Engineer: A lone tryptophan sits in a helix at the binding site of our target, an HTH cro/C1-type domain-containing protein from the Bacillus cereus group. The starting binder has three helices and 63 residues.

Target: MEKGSSRFRRDTWMKLIALGGSEDEFEVAYARVIGTLVRYRIEKELTQSELAERSGLSVTTISNIESLHSVPSLKNYLKYVRGLDVEFGFRKRG

Starting binder: PPSEEELRRDIESLFNIIAAPIGGGNPEYREEAREIQEEALKEGSLREVYEGLFEVLEALLEQ

This is the structural model for those sequences.
Amino acid sequence: MEKGSSRFRRDTWMKLIALGGSEDEFEVAYARVIGTLVRYRIEKELTQSELAERSGLSVTTISNIESLHSVPSLKNYLKYVRGLDVEFGFRKRG
Amino acid sequence: PPSEEELRRDIESLFNIIAAPIGGGNPEYREEAREIQEEALKEGSLREVYEGLFEVLEALLEQ
Repeated sequence: MEKGSSRFRRDTWMKLIALGGSEDEFEVAYARVIGTLVRYRIEKELTQSELAERSGLSVTTISNIESLHSVPSLKNYLKYVRGLDVEFGFRKRG
Repeated sequence: PPSEEELRRDIESLFNIIAAPIGGGNPEYREEAREIQEEALKEGSLREVYEGLFEVLEALLEQ
């Protein structure tokens, strides 16, 4: 039966991307940074609550960061990244 | 395994990241994005929606 035909989820979500496109390169770059970190959390099989515990941040703070409801202070961003056990550094341009 | 609450939070986060930023406050884009999300939730379980959103995120993050 064709009940699964309405489940072209990739095509549906690609429509969402086309609708949401932003011309603000820094908003897009920021969303990509947060998206990369959320991907890492999910790949590590950590819940937001577990990450909050590891980061020393509240679950509400983690949730607001990852849902883009707030932009964290640099200090809170560093706590978030450390909770993910992600290395962070700078590369000097030549 | 994540609770239903954790799964719903992840769904919201993935959706907002994928759709971000919704066009400088353009309410038409926000409404259309909401409708797409609602339609997907009607047709799939929470886990299916989550998995689909995560797949899209992975595709977006590829260089």

How do they meet?

Analyst: Binder I36, L53 and V56 pack on that tryptophan, target W13, while binder helices 1 and 3 lie against the target helix carrying G35, V38 and I42. All structures and binding changes here are computed predictions, with nothing measured in a lab.

Engineer: The first trial mutates the binder with D10→T and I17→Y in helix 1, and E32→L in helix 2. What happens?

Analyst: Predicted affinity decreases sharply, and no reliable pose emerges. D10 has a salt bridge with target R41, I17 fits against target I34, G35, V38 and L68, and E32 touches target L19. Losing the charge pair or crowding that site with a ring could each be responsible.

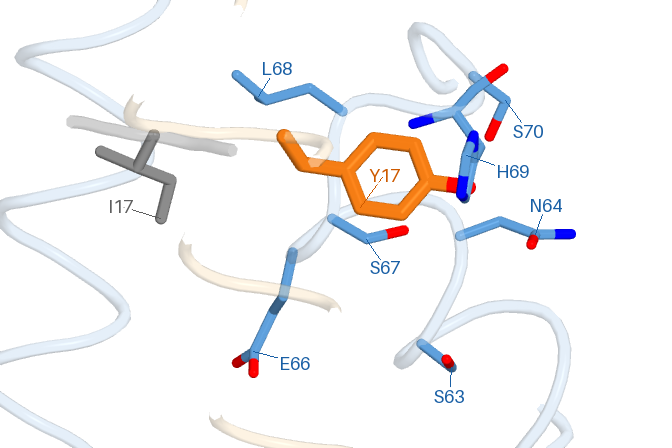
I17→Y near target E66, S67 and L68, with the old side chain gray, the new one orange and target residues blue. In every panel, a dashed line is a polar contact in that particular model; the text follows the consensus of the predictions, so the two can differ.

Engineer: What about S13→V and P21→I in helix 1, with G44→L in a loop?

Analyst: Predicted affinity increases, making this the running best. V13 keeps serine's contact with target E66 and adds V38. I21 trades proline's contact with target V28 for A31 and R32, and L44 reaches target F8 where glycine had no steady partner. Extra nonpolar packing plausibly outweighs the hydrogen bonds binder E6 loses, though no mutation is isolated.

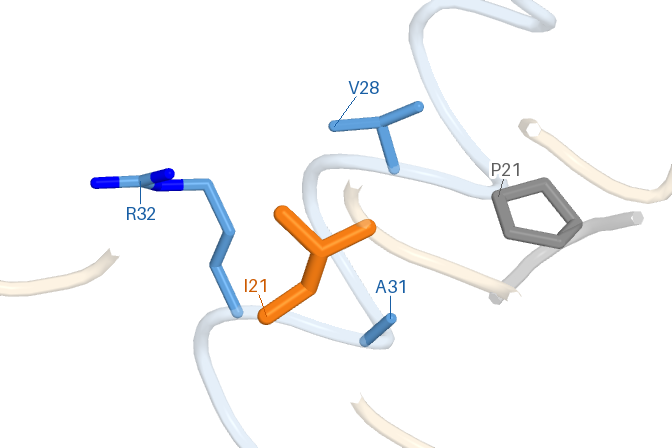
P21→I beside target V28, A31 and R32.

Engineer: And I21→A, with L57→Q and L60→P in helix 3?

Analyst: That is predicted to destabilize the complex severely, leaving no trustworthy pose. Alanine shortens the side chain facing target A31 and R32, and glutamine puts a polar group against target G35. Proline may distort the helix where the backbone of L60 hydrogen-bonds to target R32.

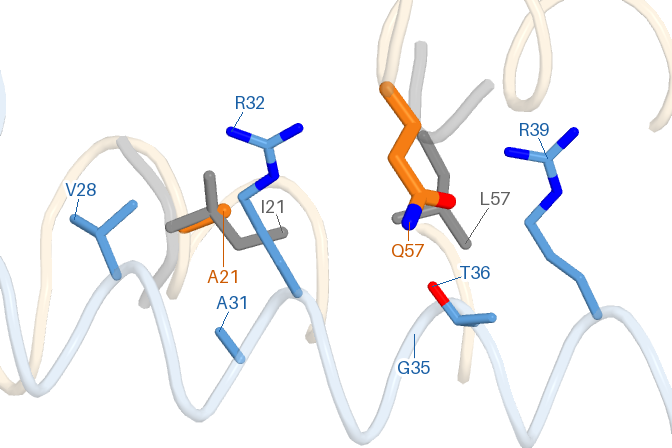
I21→A and L57→Q near target A31, R32 and G35.

Engineer: How do R9→Y in helix 1, N26→G in a loop and E62→F in helix 3 fare?

Analyst: They score far below the running best. Y9 only grazes target Q48, much like the arginine, and G26 gives up faint contacts. F62 loses the salt bridge to target R39, and binder Y29 loses its hydrogen bond to the backbone of target L16. These modest changes don't clearly explain so large a drop.

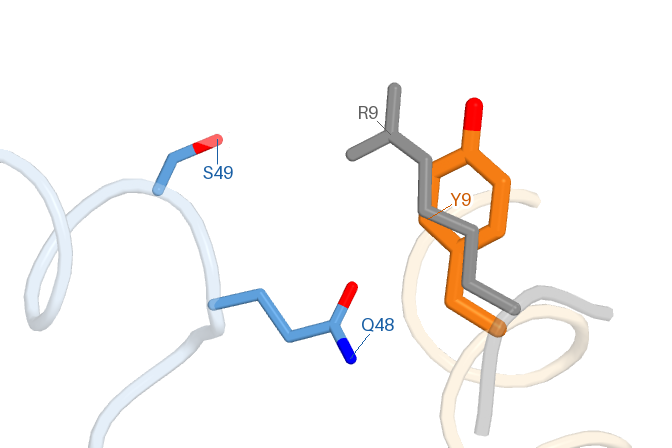
R9→Y beside target Q48 and S49.

Engineer: Suppose we take E43→P in helix 2 with E62→A.

Analyst: Predicted affinity holds about level, so neither is kept. Position 43 loses only a passing contact with target F8. A62 also gives up the salt bridge to target R39, which suggests that pairing is dispensable.

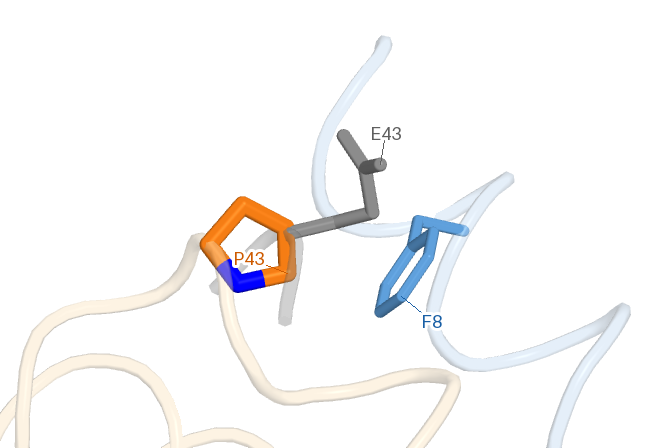
E43→P near target F8.

Engineer: What do I21→Y, A40→F in helix 2 and L53→W in helix 3 do?

Analyst: They are predicted to diminish binding. Y21 leaves target A31 for V28 and hydrogen-bonds to R32. F40 and W53, replacing residues with little contact, both pack on target F8 and T12. The added contacts don't explain the loss, though these large rings may fit together poorly.

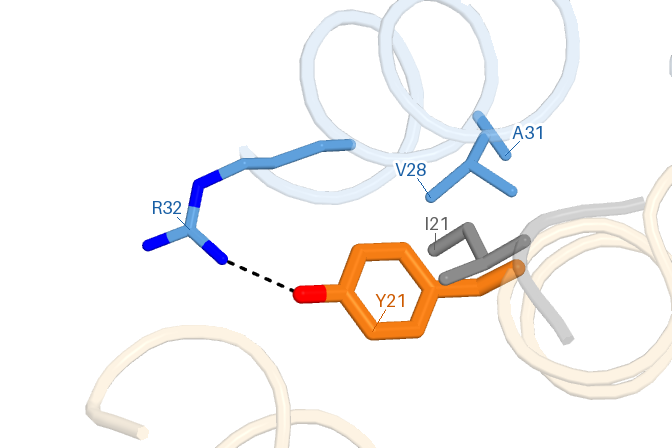
I21→Y beside target V28, A31 and R32.

Engineer: Now R9→L and N16→V in helix 1, plus Y50→L in helix 3?

Analyst: The variant scores about even with the running best, which stays. L9 packs more closely on target Q48, and V16 adds target L68 to its S67 contact, but L50 loses tyrosine's contact with target I42. Gains and losses may cancel.

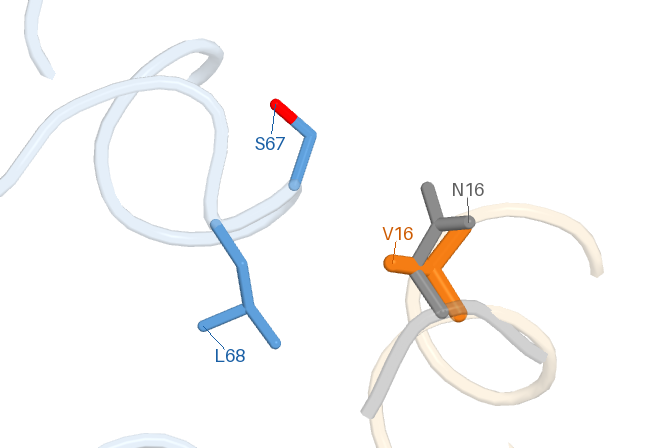
N16→V beside target S67 and L68.

Engineer: What comes of V56→I and L60→V, both in helix 3?

Analyst: Predicted binding is essentially unchanged, and both are set aside. The longer I56 stays on target W13 and reaches R10. V60 keeps the hydrogen bond to target R32, understandably, since the binder's backbone makes it.

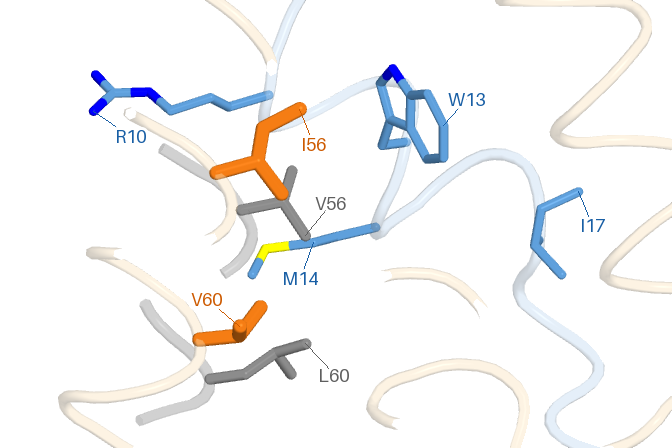
V56→I and L60→V, with target R10, W13, M14 and I17.

Engineer: And V56→I paired with I22→A in helix 1?

Analyst: Predicted affinity stays about the same, as does the running best. Position 22 swaps target L16 for target I17, and I56 still rests on target W13. A small nonpolar residue seems tolerable at 22 here.

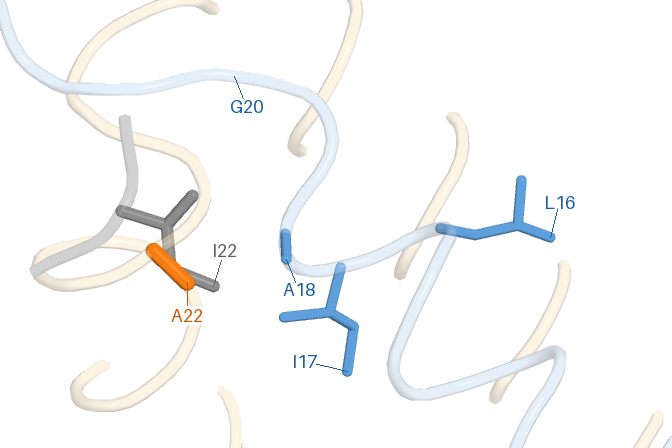
I22→A near target L16 and I17.

Engineer: Take G23→A in helix 1, with G52→E and E58→K in helix 3.

Analyst: This set is predicted to stabilize the complex and becomes the running best. A23 packs on target L19, which glycine didn't. E52 goes from no steady contact to hydrogen bonds with target S6 and the R7 backbone, and packs on F8. K58 stays against target R39 while removing a negative charge near target E43. Replacing glycines may also steady the helices, so the credit is shared.

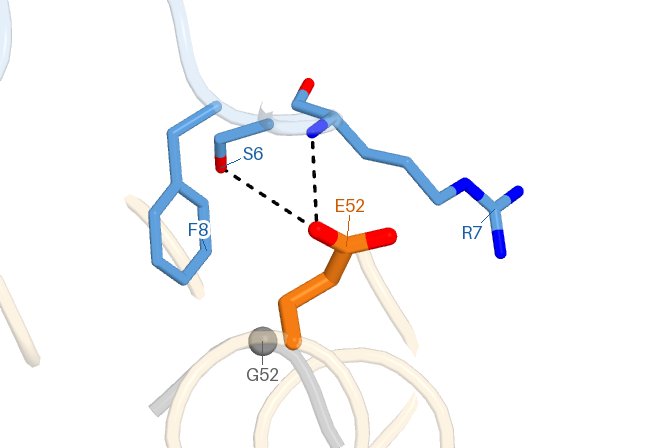
G52→E beside target S6, R7 and F8.

Engineer: What of E6→I, L14→N and I21→Y, all in helix 1?

Analyst: Predicted affinity decreases steeply, with no dependable pose. In the running best, E6 touches target T47, L14 packs on target I42, and I21 on target A31 and R32. Asparagine probably suits the nonpolar spot at 14 poorly, and tyrosine at 21 again appears in a losing variant.

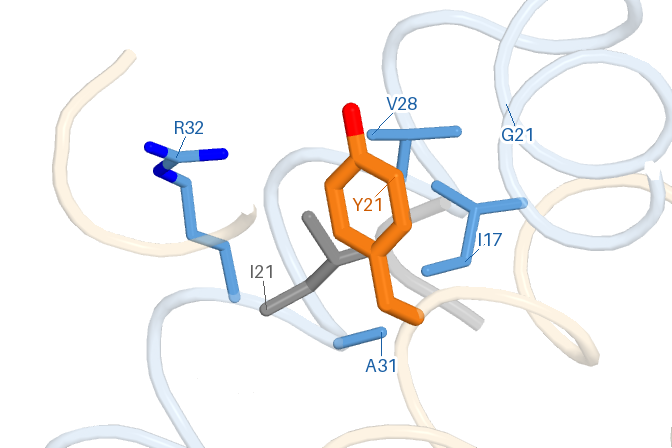
I21→Y near target V28, A31 and R32.

Engineer: How about N16→R with Y29→H in helix 2?

Analyst: The pair scores below the running best. R16 keeps asparagine's hydrogen bond to the target S67 backbone, and H29 gains one to that of target L19, which tyrosine only brushed. However, binder I18 and I22 come off target W13, and A19 off target L16, which may cost more.

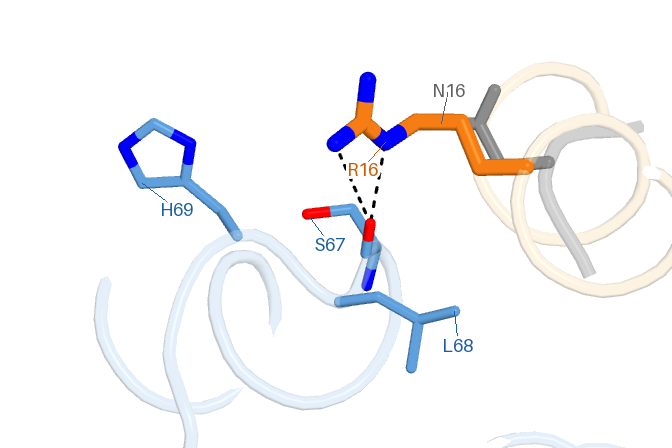
N16→R beside target S67, L68 and H69.

Engineer: Consider A20→F in helix 1, with E48→Y and L61→E in helix 3.

Analyst: Together they are predicted to diminish binding. F20 presses on target A31 and L68, which alanine hardly reached. Y48 exchanges a salt bridge with target R7 for contacts with target G4 and S5. E61 pairs with target R39 but loses leucine's packing and backbone hydrogen bond at target R32. The old partners may simply be worth more.

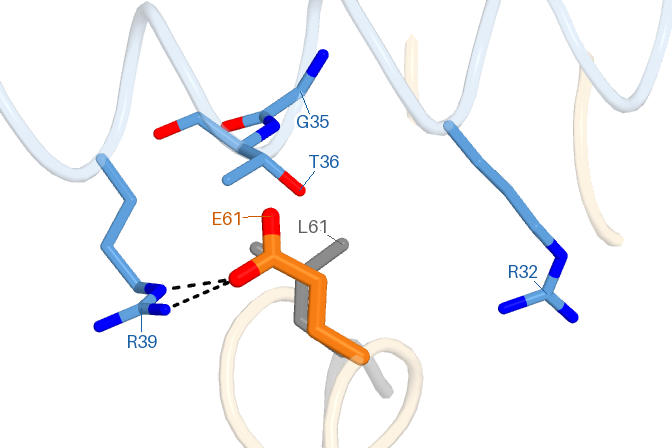
L61→E among target R32, G35, T36 and R39.

Engineer: What happens with V13→T, A20→I and I22→K in helix 1?

Analyst: The design scores far below the running best. T13 stays on target V38 and E66 and hydrogen-bonds to Q48, while I20 packs on target E27, A31 and L68. K22 abandons target W13, L16 and I17 for a backbone hydrogen bond with target G21. As alanine was tolerated at 22, lysine's charge beside that nonpolar patch is a plausible culprit.

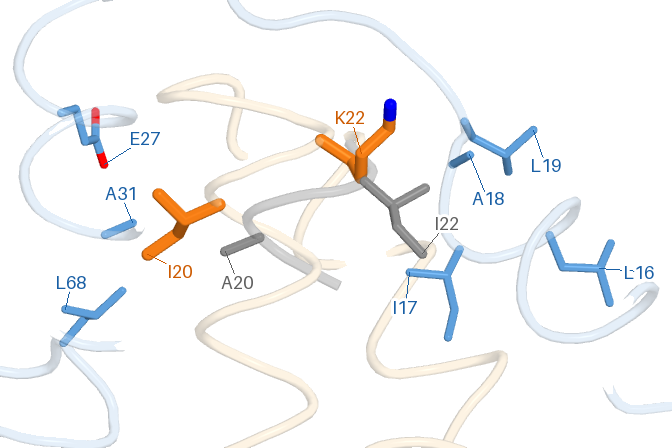
I22→K and A20→I near target L16, I17, A31 and L68.

Engineer: And N16→V and A19→S in helix 1, with L61→I?

Analyst: They are predicted to destabilize the complex greatly. V16 loses the hydrogen bond to target S67, S19 loses alanine's packing on target L16, and I61 shifts from target R32 toward T36. Binder A23 and N26 also leave target L19. Valine at 16 appeared in an earlier neutral trial, so suspicion leans toward the other two.

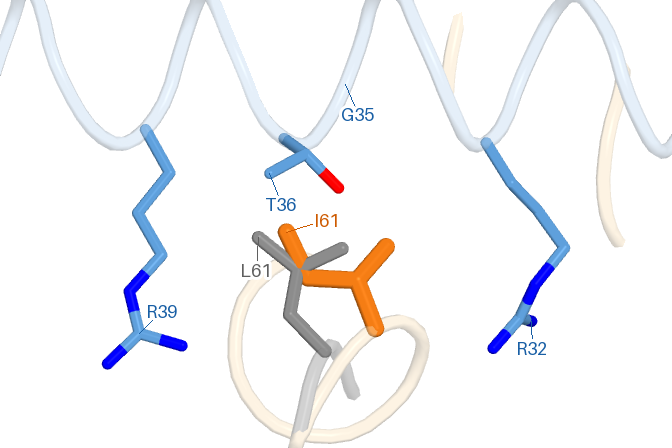
L61→I among target R32, G35, T36 and R39.

Engineer: What does I17→N do alongside V56→I?

Analyst: The pair is predicted to boost binding and becomes the running best. N17 gives up isoleucine's packing on target I34 and V38 but hydrogen-bonds to the backbones of target G35 and E66. A compact amide can satisfy backbone groups that a hydrocarbon cannot. I56 adds target F8 to W13. Earlier trials containing V56→I were neutral, which points toward N17 without isolating it.

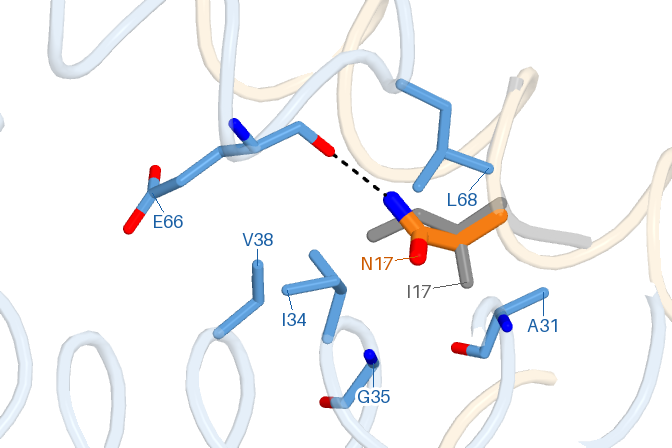
I17→N among target G35, V38, E66 and L68.

Engineer: How do G24→S in a loop, E52→I and K58→E fare?

Analyst: Predicted affinity decreases sharply, and the pose shifts. S24 replaces glycine's backbone hydrogen bond to target D24 with a bond to target S22. I52 leaves target S6 and F8 for target R9, and E58 restores the like charge near target E43. Binder F15 and I18 also slip off target W13. Any of these could contribute.

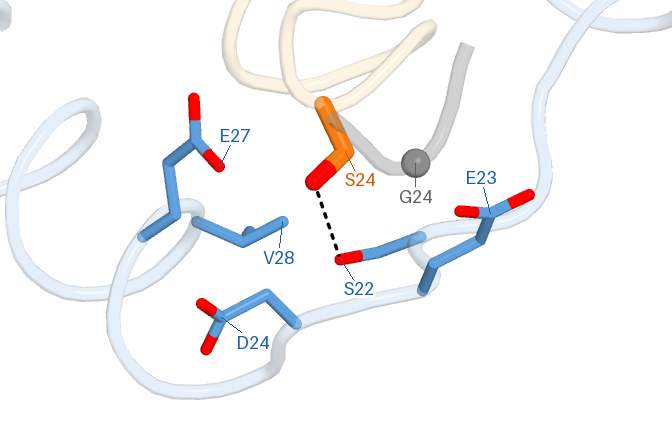
G24→S near target S22, E23 and D24.

Engineer: And Y29→F with Y50→R?

Analyst: That combination is predicted to diminish binding greatly. F29 packs on target L16, which tyrosine only skimmed, but binder A19 loses that same partner and A23 leaves target L19. R50 loses target I42. Leucine lost it too in a neutral trial, so arginine's charge or the disturbance around 29 seems the likelier cause.

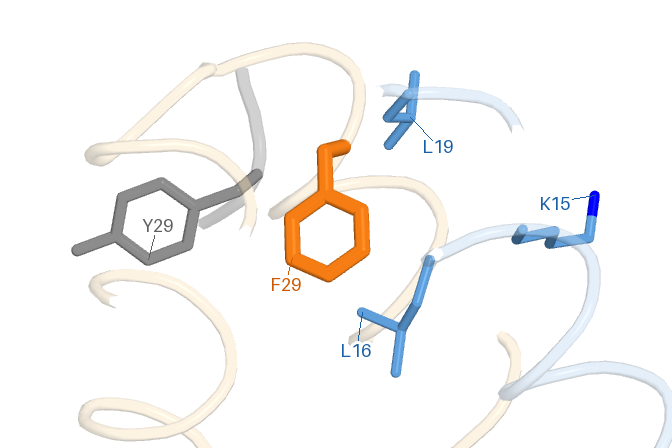
Y29→F beside target K15, L16 and L19.

Engineer: Which design is best overall?

Analyst: The one carrying S13→V, I17→N, P21→I, G23→A, G44→L, G52→E, V56→I and E58→K. It scores far above the start, with a confidently predicted interface.

Final binder: PPSEEELRRDIEVLFNNIAAIIAGGNPEYREEAREIQEEALKELSLREVYEELFEILKALLEQ

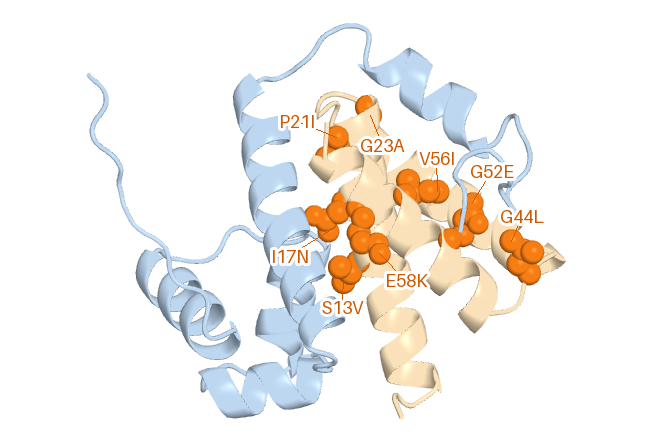
The final complex, with the target pale blue, the binder pale orange and side chains that differ from the start as orange spheres.

Engineer: So what does this target want from a binder?

Analyst: The predictions favor nonpolar cover for target F8, W13, L16 and L19, from binder F15, I18, I22, I36, L44, L53 and I56, with small alanines at 19 and 23. Along the target helix from R32 to I42, they favor aliphatic residues at binder 13, 14, 21, 57 and 61.

The favored polar groups have specific partners: binder N17 with the target G35 and E66 backbones, D10 with target R41, E48 with target R7, and E52 with target S6. Glycine at 24 and lysine at 58 also belong to the best design.

Since mutations came in groups, the warnings are tentative. The predictions disfavor tyrosine at 17 or 21, polar residues at 14, 19, 22 or 57, arginine at 50, proline at 60, and new contacts made at the expense of packing on target W13 and L16.